# Antibody changes against the ICEBs1 excisionase

The target is the excisionase of ICEBs1, a mobile genetic element of bacteria. The site is mostly helical, with adjoining loops, and mixes charged, aromatic and aliphatic side chains.

Target sequence: MKSNYMMGAEDVANELGISKGHAYKVIRQLNEELEKSGFIIVVGKVPRAFWEKKFYGYQTVQTA

Starting antibody Fv: VH: EVQLQQFGAELVKPGASVKISCKASGYLFTEHQMDWVKQSHGKSLEWIGDIVPLDGETVYNQKFKGKATLTVDKSSSTAYMELRSLTSEDTAIYYCARGTLLSSDHWGQGTSVTVSS VL: DIVMTQSPSSLSVSAGEKVTMSCKSSQSIFDSRLNQNYLAWYQQKPGQPPKLLISGASTRASGVPDRFTGSGSGTDFTLTISSVQAEDLAVYYCQNSYDGIVTFGAGTKLELK

In silico complex, binder last:
Amino acid sequence: MKSNYMMGAEDVANELGISKGHAYKVIRQLNEELEKSGFIIVVGKVPRAFWEKKFYGYQTVQTA
Amino acid sequence: EVQLQQFGAELVKPGASVKISCKASGYLFTEHQMDWVKQSHGKSLEWIGDIVPLDGETVYNQKFKGKATLTVDKSSSTAYMELRSLTSEDTAIYYCARGTLLSSDHWGQGTSVTVSS
Amino acid sequence: DIVMTQSPSSLSVSAGEKVTMSCKSSQSIFDSRLNQNYLAWYQQKPGQPPKLLISGASTRASGVPDRFTGSGSGTDFTLTISSVQAEDLAVYYCQNSYDGIVTFGAGTKLELK
Repeated sequence: MKSNYMMGAEDVANELGISKGHAYKVIRQLNEELEKSGFIIVVGKVPRAFWEKKFYGYQTVQTA
Repeated sequence: EVQLQQFGAELVKPGASVKISCKASGYLFTEHQMDWVKQSHGKSLEWIGDIVPLDGETVYNQKFKGKATLTVDKSSSTAYMELRSLTSEDTAIYYCARGTLLSSDHWGQGTSVTVSS
Repeated sequence: DIVMTQSPSSLSVSAGEKVTMSCKSSQSIFDSRLNQNYLAWYQQKPGQPPKLLISGASTRASGVPDRFTGSGSGTDFTLTISSVQAEDLAVYYCQNSYDGIVTFGAGTKLELK
């Protein structure tokens, strides 16, 4: 049921070592950024690509 | 416009329970957590807990576990808090507030709960 | 729980004066992964609910006048009102939300002379 393209609250909680409730708040804040940029969001989820952009030092980023 | 509607007063007897409501409008109810906050007369604010309307997940201040129960009705965009086994210590104003990562950005007007002796 | 200590407990000033008030947390509430402080400031006027002034230690909420400035990081935070107005009479609370657990300071009451 997990999507490689979308992160839910459990995914965020695991990545940051935080509670599920805290993870929902992180997701809400990220989705506010996406909404301001004109993207349609899914409540309670965040695109993995956007997550990786925001948490640059957490993921390996290949430079072209 | 984001609005959180609460009703103004409840007078209850010791040992009883009360359930107070917070009706949200002006935003998609499932997008934000709802916090509940107690303020006794002349005192600071105490966080009771929050609830995620999307899936009903709750977090409680340890002090209020067993005292407060948070629920939601998604179809009416309404959050509820039930306070049980009321004592004079529970006499206070109770606010609902829309929670964000860093703050509570909108607040209801509060419901005054008075526990008569 | 993270204890939030506000000082002073009250201030009495003349209109137009600059005021500062302090909020200190018992441990750091800075999240380096998000580059954010879990600190908010609220204004509460008599008979009203709290109103958000500042989130993330320094970001003014919509509609909050420029005279309100939040600063600080980690454990030490300051709210500054550059030129106090009559409508600024209130109690000011700081709030921590680190780890999704919310705690409030005891408040700073601002009065006019």

All structures and outcomes here are computed, and none has been checked by experiment. Antibody residues are marked VH or VL and numbered sequentially along each chain; unmarked residues belong to the target. Each round is compared with the parent, the best design so far.

## Round 1

VL Arg33 in CDR-L1 hydrogen bonds to the Leu16 backbone and lies against Leu16 and Phe55. What happens on changing VL Arg33 to Tyr?

Result: The variant scores far below the parent, with no reliable placement on the target. A rigid ring probably cannot reproduce arginine's flexible reach to the backbone.

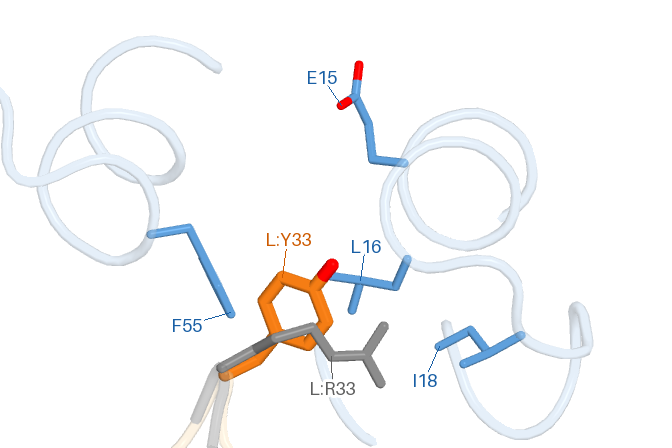
VL Arg33 to Tyr near Leu16 and Phe55, with the old side chain gray, the new one orange and target residues blue. Dashes in these pictures mark polar contacts in a single prediction; only those that persist from model to model count as bonds in the text.

## Round 2

In CDR-H3, VH Thr100 grazes Lys25, and VH Leu101 rests on Lys25, Val26 and Gln29. VL Gly100 in CDR-L3 brushes His22 and Lys25. How do VH Thr100 to Tyr, VH Leu101 to Ser and VL Gly100 to Trp fare together?

Result: The modelled interface deteriorates. VH Tyr100 touches Glu32, VH Ser101 hydrogen bonds to it, and VL Trp100 meets Ile18, His22, Lys25 and Val26. However, the antibody shifts, losing backbone hydrogen bonds to Gly21 and Leu16, which may outweigh the gains.

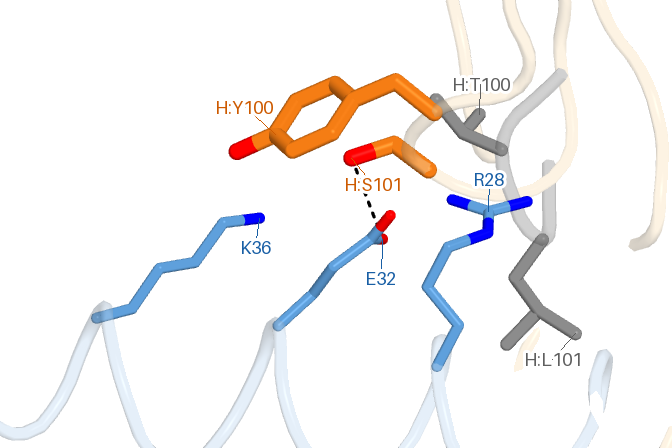
VH Leu101 to Ser and VH Thr100 to Tyr near Arg28, Glu32 and Lys36, with the old binder superimposed on the new pose.

## Round 3

VH Asp55 in CDR-H2 forms a salt bridge with Lys20 and hydrogen bonds to Tyr24. What follows from VH Asp55 to Met?

Result: Predicted affinity falls. Methionine only skims Tyr24, and VH Gln33 loses its bond to Gly21. A nonpolar side chain seems a poor match for these polar partners.

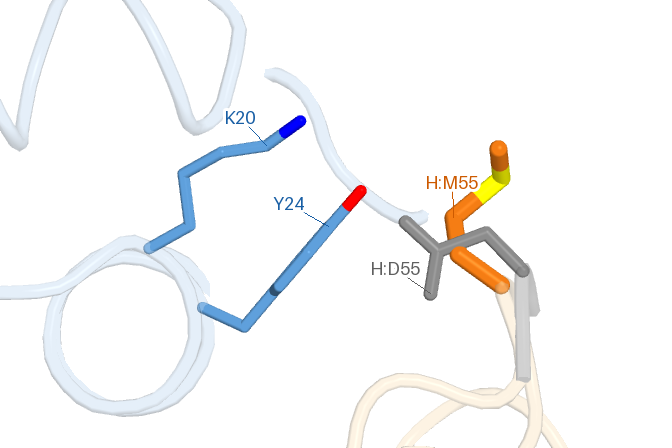
VH Asp55 to Met beside Lys20 and Tyr24.

## Round 4

VH His32 in CDR-H1 leans on Arg28, while VL Tyr98 in CDR-L3 has no lasting target contact. What do VH His32 to Tyr and VL Tyr98 to Trp do?

Result: The modelled interaction gets stronger, and this becomes the parent. VH Tyr32 keeps Arg28 and adds a hydrogen bond to Glu32, plausibly through its longer reach. VL Trp98 makes no consistent contact, but neighbouring VL Asp99 now bonds to His22 and the Ser19 backbone. Either change could be responsible.

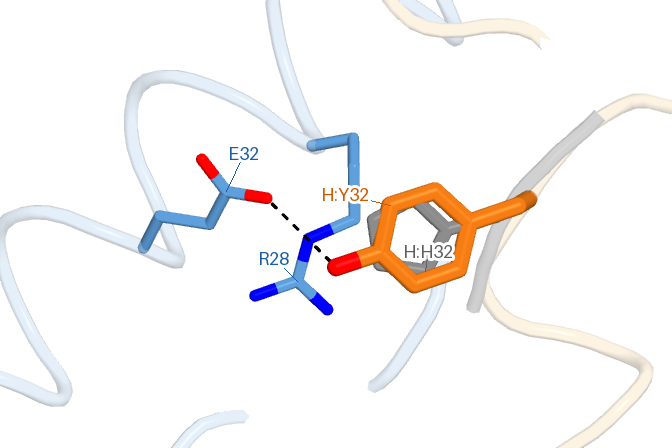
VH His32 to Tyr beside Arg28 and Glu32.

## Round 5

VH Gln33 in CDR-H1 hydrogen bonds to the Gly21 backbone and touches Lys25. What is the effect of VH Gln33 to Phe?

Result: This design scores above the parent and replaces it. The ring lies against Tyr24, Lys25 and Arg28. Covering an aromatic neighbour and the carbon stems of basic residues apparently repays the lost hydrogen bond.

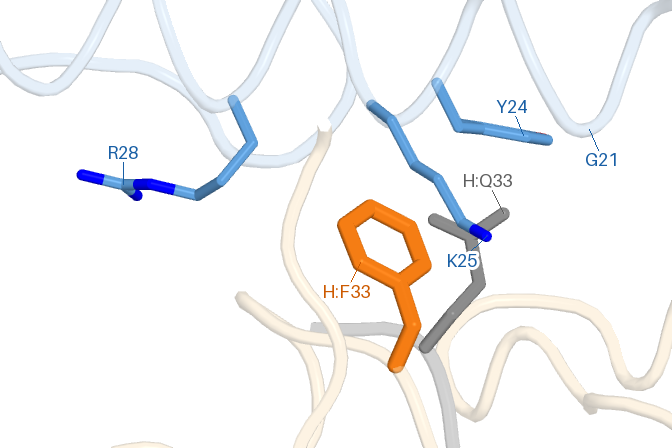
VH Gln33 to Phe among Gly21, Tyr24, Lys25 and Arg28.

## Round 6

VH Glu31 in CDR-H1 forms a salt bridge with Arg28 and touches Val43, but sits near the like-charged Glu35. VH Glu57 in CDR-H2 contacts Lys20, and VL Gly100 grazes His22. What comes of VH Glu31 to Ala, VH Glu57 to His and VL Gly100 to Asp?

Result: Predicted affinity falls sharply. VH His57 still touches Lys20, and VL Asp100 bonds to Ser19. The Arg28 salt bridge disappears, VH Phe33 leaves Arg28, and VL Asp99 loses its bond to His22. Any of these losses might contribute.

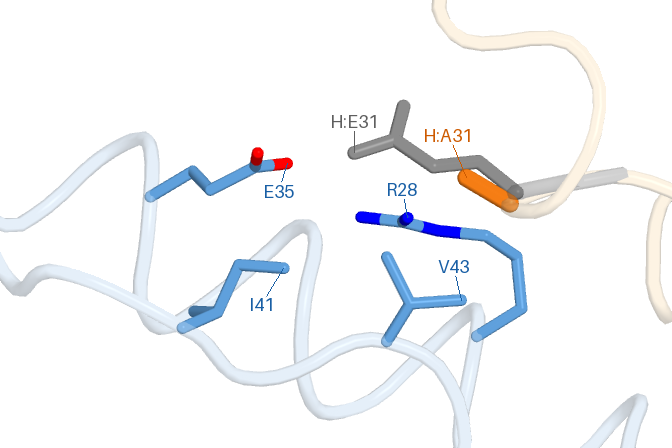
VH Glu31 to Ala near Arg28, Glu35 and Val43.

## Round 7

VH Phe33 covers Tyr24, Lys25 and Arg28. How does VH Phe33 to Ile compare?

Result: The modelled interaction gets much weaker. Isoleucine retains only Lys25, suggesting that the ring's breadth matters beyond simple hydrophobicity.

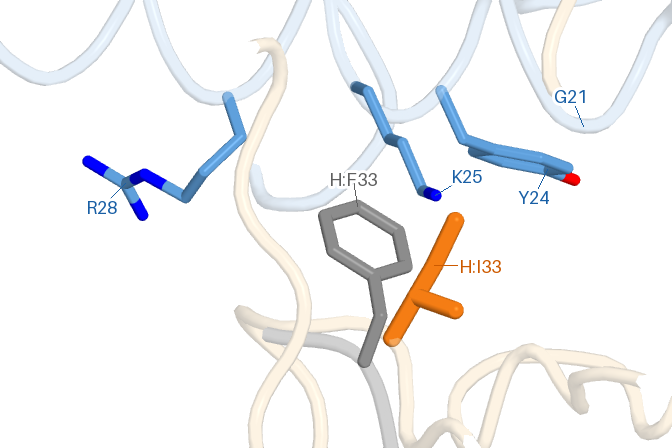
VH Phe33 to Ile among Tyr24, Lys25 and Arg28.

## Round 8

VH Glu31 pairs with Arg28, touches Val43 and lies close to Glu35. What does VH Glu31 to Ala do alone?

Result: The modelled interface deteriorates markedly. Alanine still touches Arg28 and Val43 but carries no charge. In this parent, the salt bridge seems worth more than relief from repulsion by Glu35.

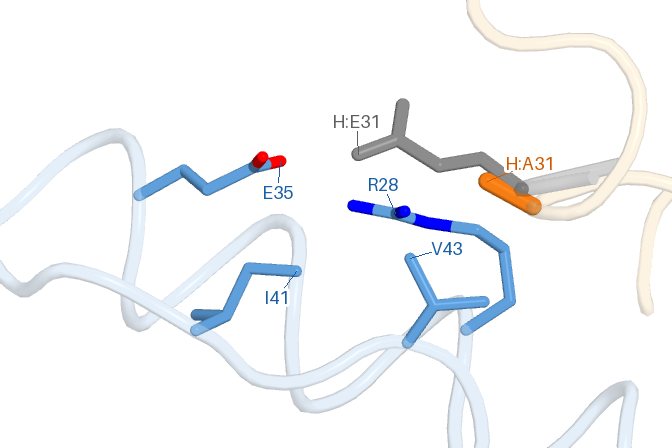
VH Glu31 to Ala alongside Arg28, Glu35, Ile41 and Val43.

## Round 9

VH Tyr32 engages Arg28 and Glu32, VH Asp50 in CDR-H2 forms a salt bridge with Lys25, and VL Gly100 brushes His22. What about VH Tyr32 to Lys, VH Asp50 to Ser and VL Gly100 to Arg?

Result: The design scores far below the parent and has no dependable binding pose. Each change makes the antibody more positive opposite a basic helix, so repulsion is a plausible cause.

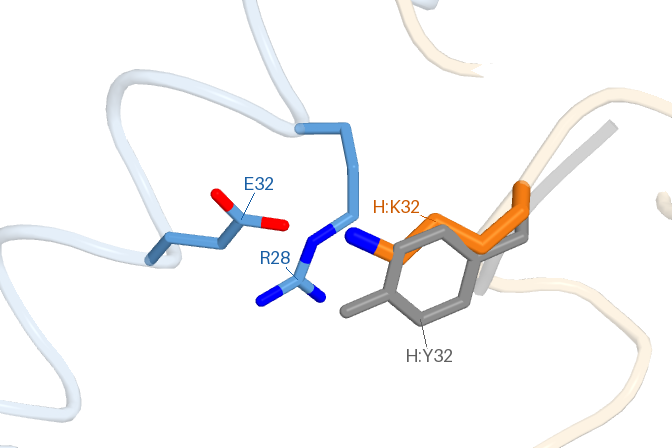
VH Tyr32 to Lys near Arg28 and Glu32, with the variant superimposed on the earlier design's pose.

## Round 10

VH Thr30 in CDR-H1 skims Val43, VH Glu57 touches Lys20, and VL Gln36 in CDR-L1 hydrogen bonds to Gln29. How does the design respond to VH Thr30 to Ile, VH Glu57 to His and VL Gln36 to Glu?

Result: Predicted affinity rises, and all three carry forward. VH Ile30 settles against Val43, VH His57 and VL Glu36 keep their predecessors' contacts, and VL Asp99 gains a bond to the Ser19 side chain. Nonpolar contact with Val43 may help, though no change is isolated.

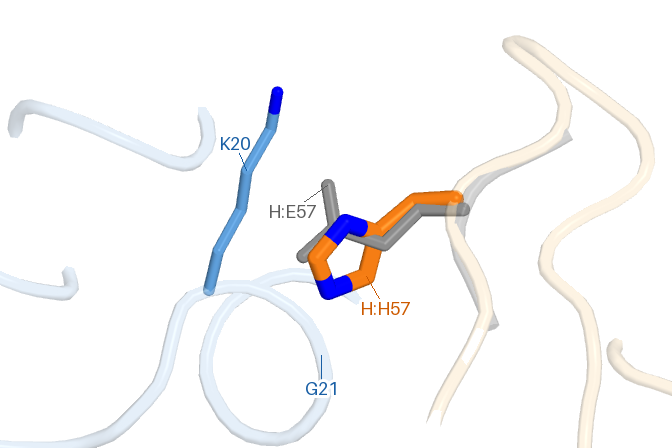
VH Glu57 to His beside Lys20 and Gly21.

## Round 11

VL Gly100 makes only glancing contact with His22. What does VL Gly100 to Asp do by itself?

Result: The modelled interaction becomes far weaker. The aspartate bonds to Ser19 and the His22 backbone, but VL Asp99 loses the Ser19 backbone and VH Phe33 loses Arg28. In this setting, the new bonds may come at the expense of existing contacts.

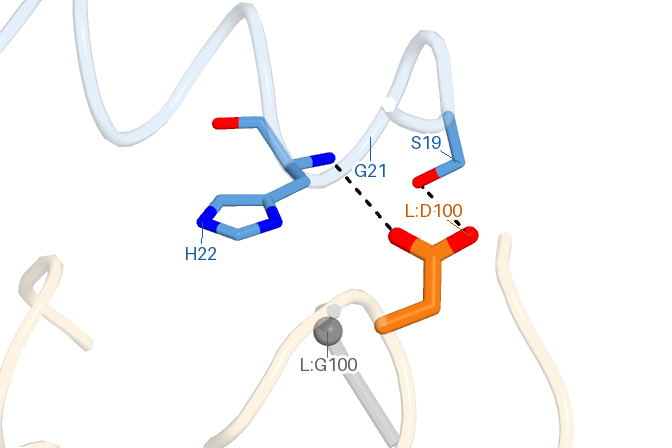
VL Gly100 to Asp near Ser19, Gly21 and His22.

## Round 12

VH Glu31 pairs with Arg28, VL Glu36 bonds to Gln29, and VL Gly100 grazes His22. Where do VH Glu31 to Ala, VL Glu36 to Lys and VL Gly100 to Asp lead?

Result: The modelled interface deteriorates greatly. VL Asp100 again bonds to Ser19 and His22, but the Arg28 salt bridge is gone and VL Lys36 hardly reaches Gln29. VH Phe33 leaves Arg28, and VL Leu34 leaves Val26. Two of these changes were costly alone, so the lysine's share is unclear.

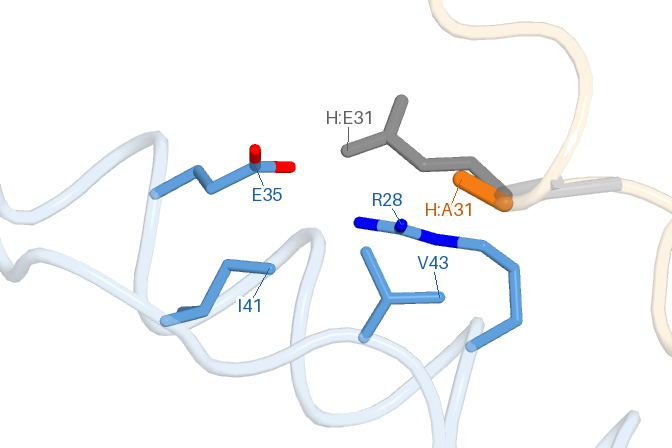
VH Glu31 to Ala with Arg28, Glu35 and Val43.

## Round 13

VH Leu28 in CDR-H1 brushes Val43, VH Phe33 spans Tyr24, Lys25 and Arg28, and VH Leu54 in CDR-H2 touches Tyr24 and Val43. What follows from VH Leu28 to Glu, VH Phe33 to Met and VH Leu54 to Ile?

Result: Predicted affinity falls steeply. VH Glu28 has no stable contact, VH Ile54 keeps both partners, and VH Met33 holds only Lys25. The echo of round 7 makes the missing ring a likely contributor.

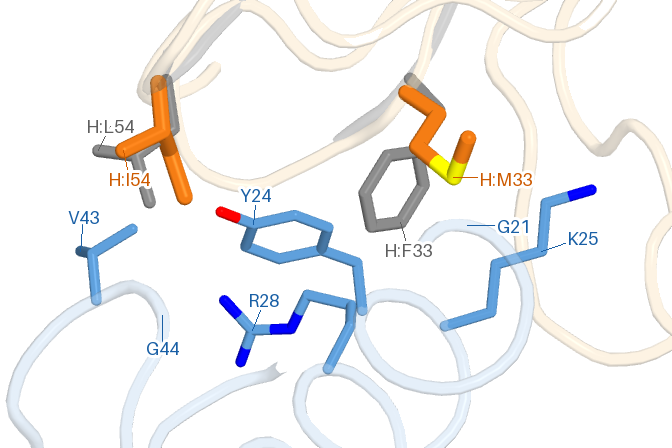
VH Phe33 to Met and VH Leu54 to Ile near Tyr24, Lys25, Arg28 and Val43.

## Round 14

VH Leu54 contacts Tyr24 and Val43, VL Arg33 bonds to Leu16, and VL Leu34 in CDR-L1 rests on Val26 and Phe55. What happens with VH Leu54 to Gly, VL Arg33 to Gly and VL Leu34 to Val?

Result: The variant scores far below the parent, and its position on the target is uncertain. Shortening these side chains probably removes support from both ends of the site.

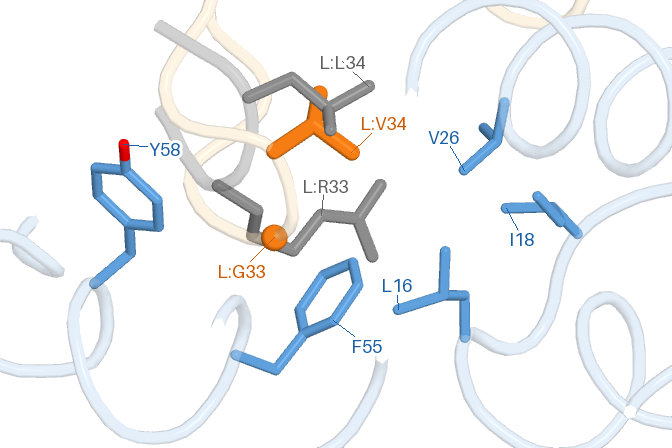
VL Arg33 to Gly and VL Leu34 to Val near Leu16, Val26 and Phe55.

## Round 15

VH Glu31 pairs with Arg28, VH Val52 in CDR-H2 touches Tyr24, and VL Gly100 skims His22. How do VH Glu31 to Ala, VH Val52 to Tyr and VL Gly100 to Asp fare?

Result: The modelled interface improves, and all three are kept. VH Tyr52 lies against Tyr24, VH Ala31 touches Arg28 and Val43, and VL Asp100 bonds to Ser19. VH Phe33 trades Arg28 for Gly21, while VH Tyr32 settles against Glu32.

The alanine and aspartate were each costly alone, and also together in rounds 6 and 12. VH Tyr52 may create a fit that accommodates them, but it is never tried alone, and the contacts do not fully explain the reversal.

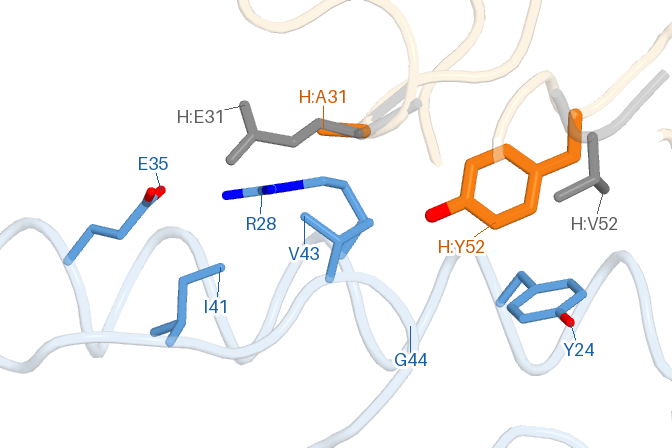
VH Glu31 to Ala and VH Val52 to Tyr near Tyr24, Arg28 and Val43.

## The best design

The round 15 design is the best overall, scoring far above the start with a confidently predicted interface. It carries the changes from rounds 4, 5, 10 and 15.

Final sequence: VH: EVQLQQFGAELVKPGASVKISCKASGYLFIAYFMDWVKQSHGKSLEWIGDIYPLDGHTVYNQKFKGKATLTVDKSSSTAYMELRSLTSEDTAIYYCARGTLLSSDHWGQGTSVTVSS VL: DIVMTQSPSSLSVSAGEKVTMSCKSSQSIFDSRLNENYLAWYQQKPGQPPKLLISGASTRASGVPDRFTGSGSGTDFTLTISSVQAEDLAVYYCQNSWDDIVTFGAGTKLELK

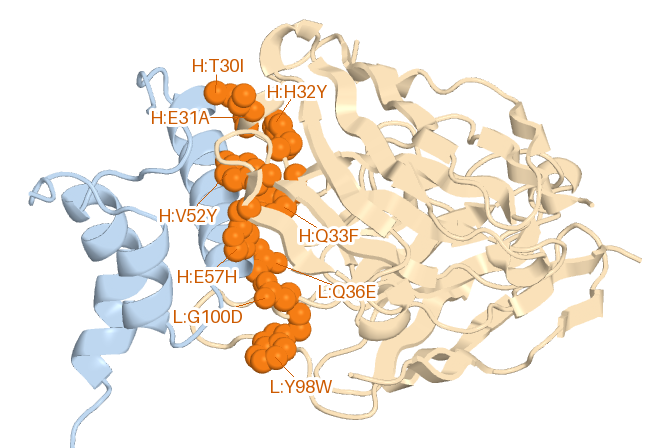
The final complex, with the target pale blue, the binder pale orange and side chains that differ from the start as orange spheres.

## What this target wants

The predictions favor aromatic rings along the helix bearing Tyr24, Lys25 and Arg28. The clearest case is phenylalanine at VH 33; tyrosines at VH 32 and VH 52 arrive in combinations that score well. They also favor keeping acids opposite the lysines, with VH Asp55 at Lys20 and VH Asp50 at Lys25.

Around this core, the best model places nonpolar VH Ile30 and VH Leu54 at Val43, VH Leu101 at Val26, and VL Leu34 at Val26 and Phe55. VL Arg33 reaches the Leu16 backbone, while VL Tyr38 and VL Asp99 hydrogen bond to His22.

The predictions argue against aliphatic replacements for VH Phe33, methionine at VH 55 and tyrosine at VL 33. Combinations that add positive charge or trim the outer contacts also fare poorly. VH Ala31 and VL Asp100 are favored only together and alongside VH Tyr52, so neither should be transferred on its own.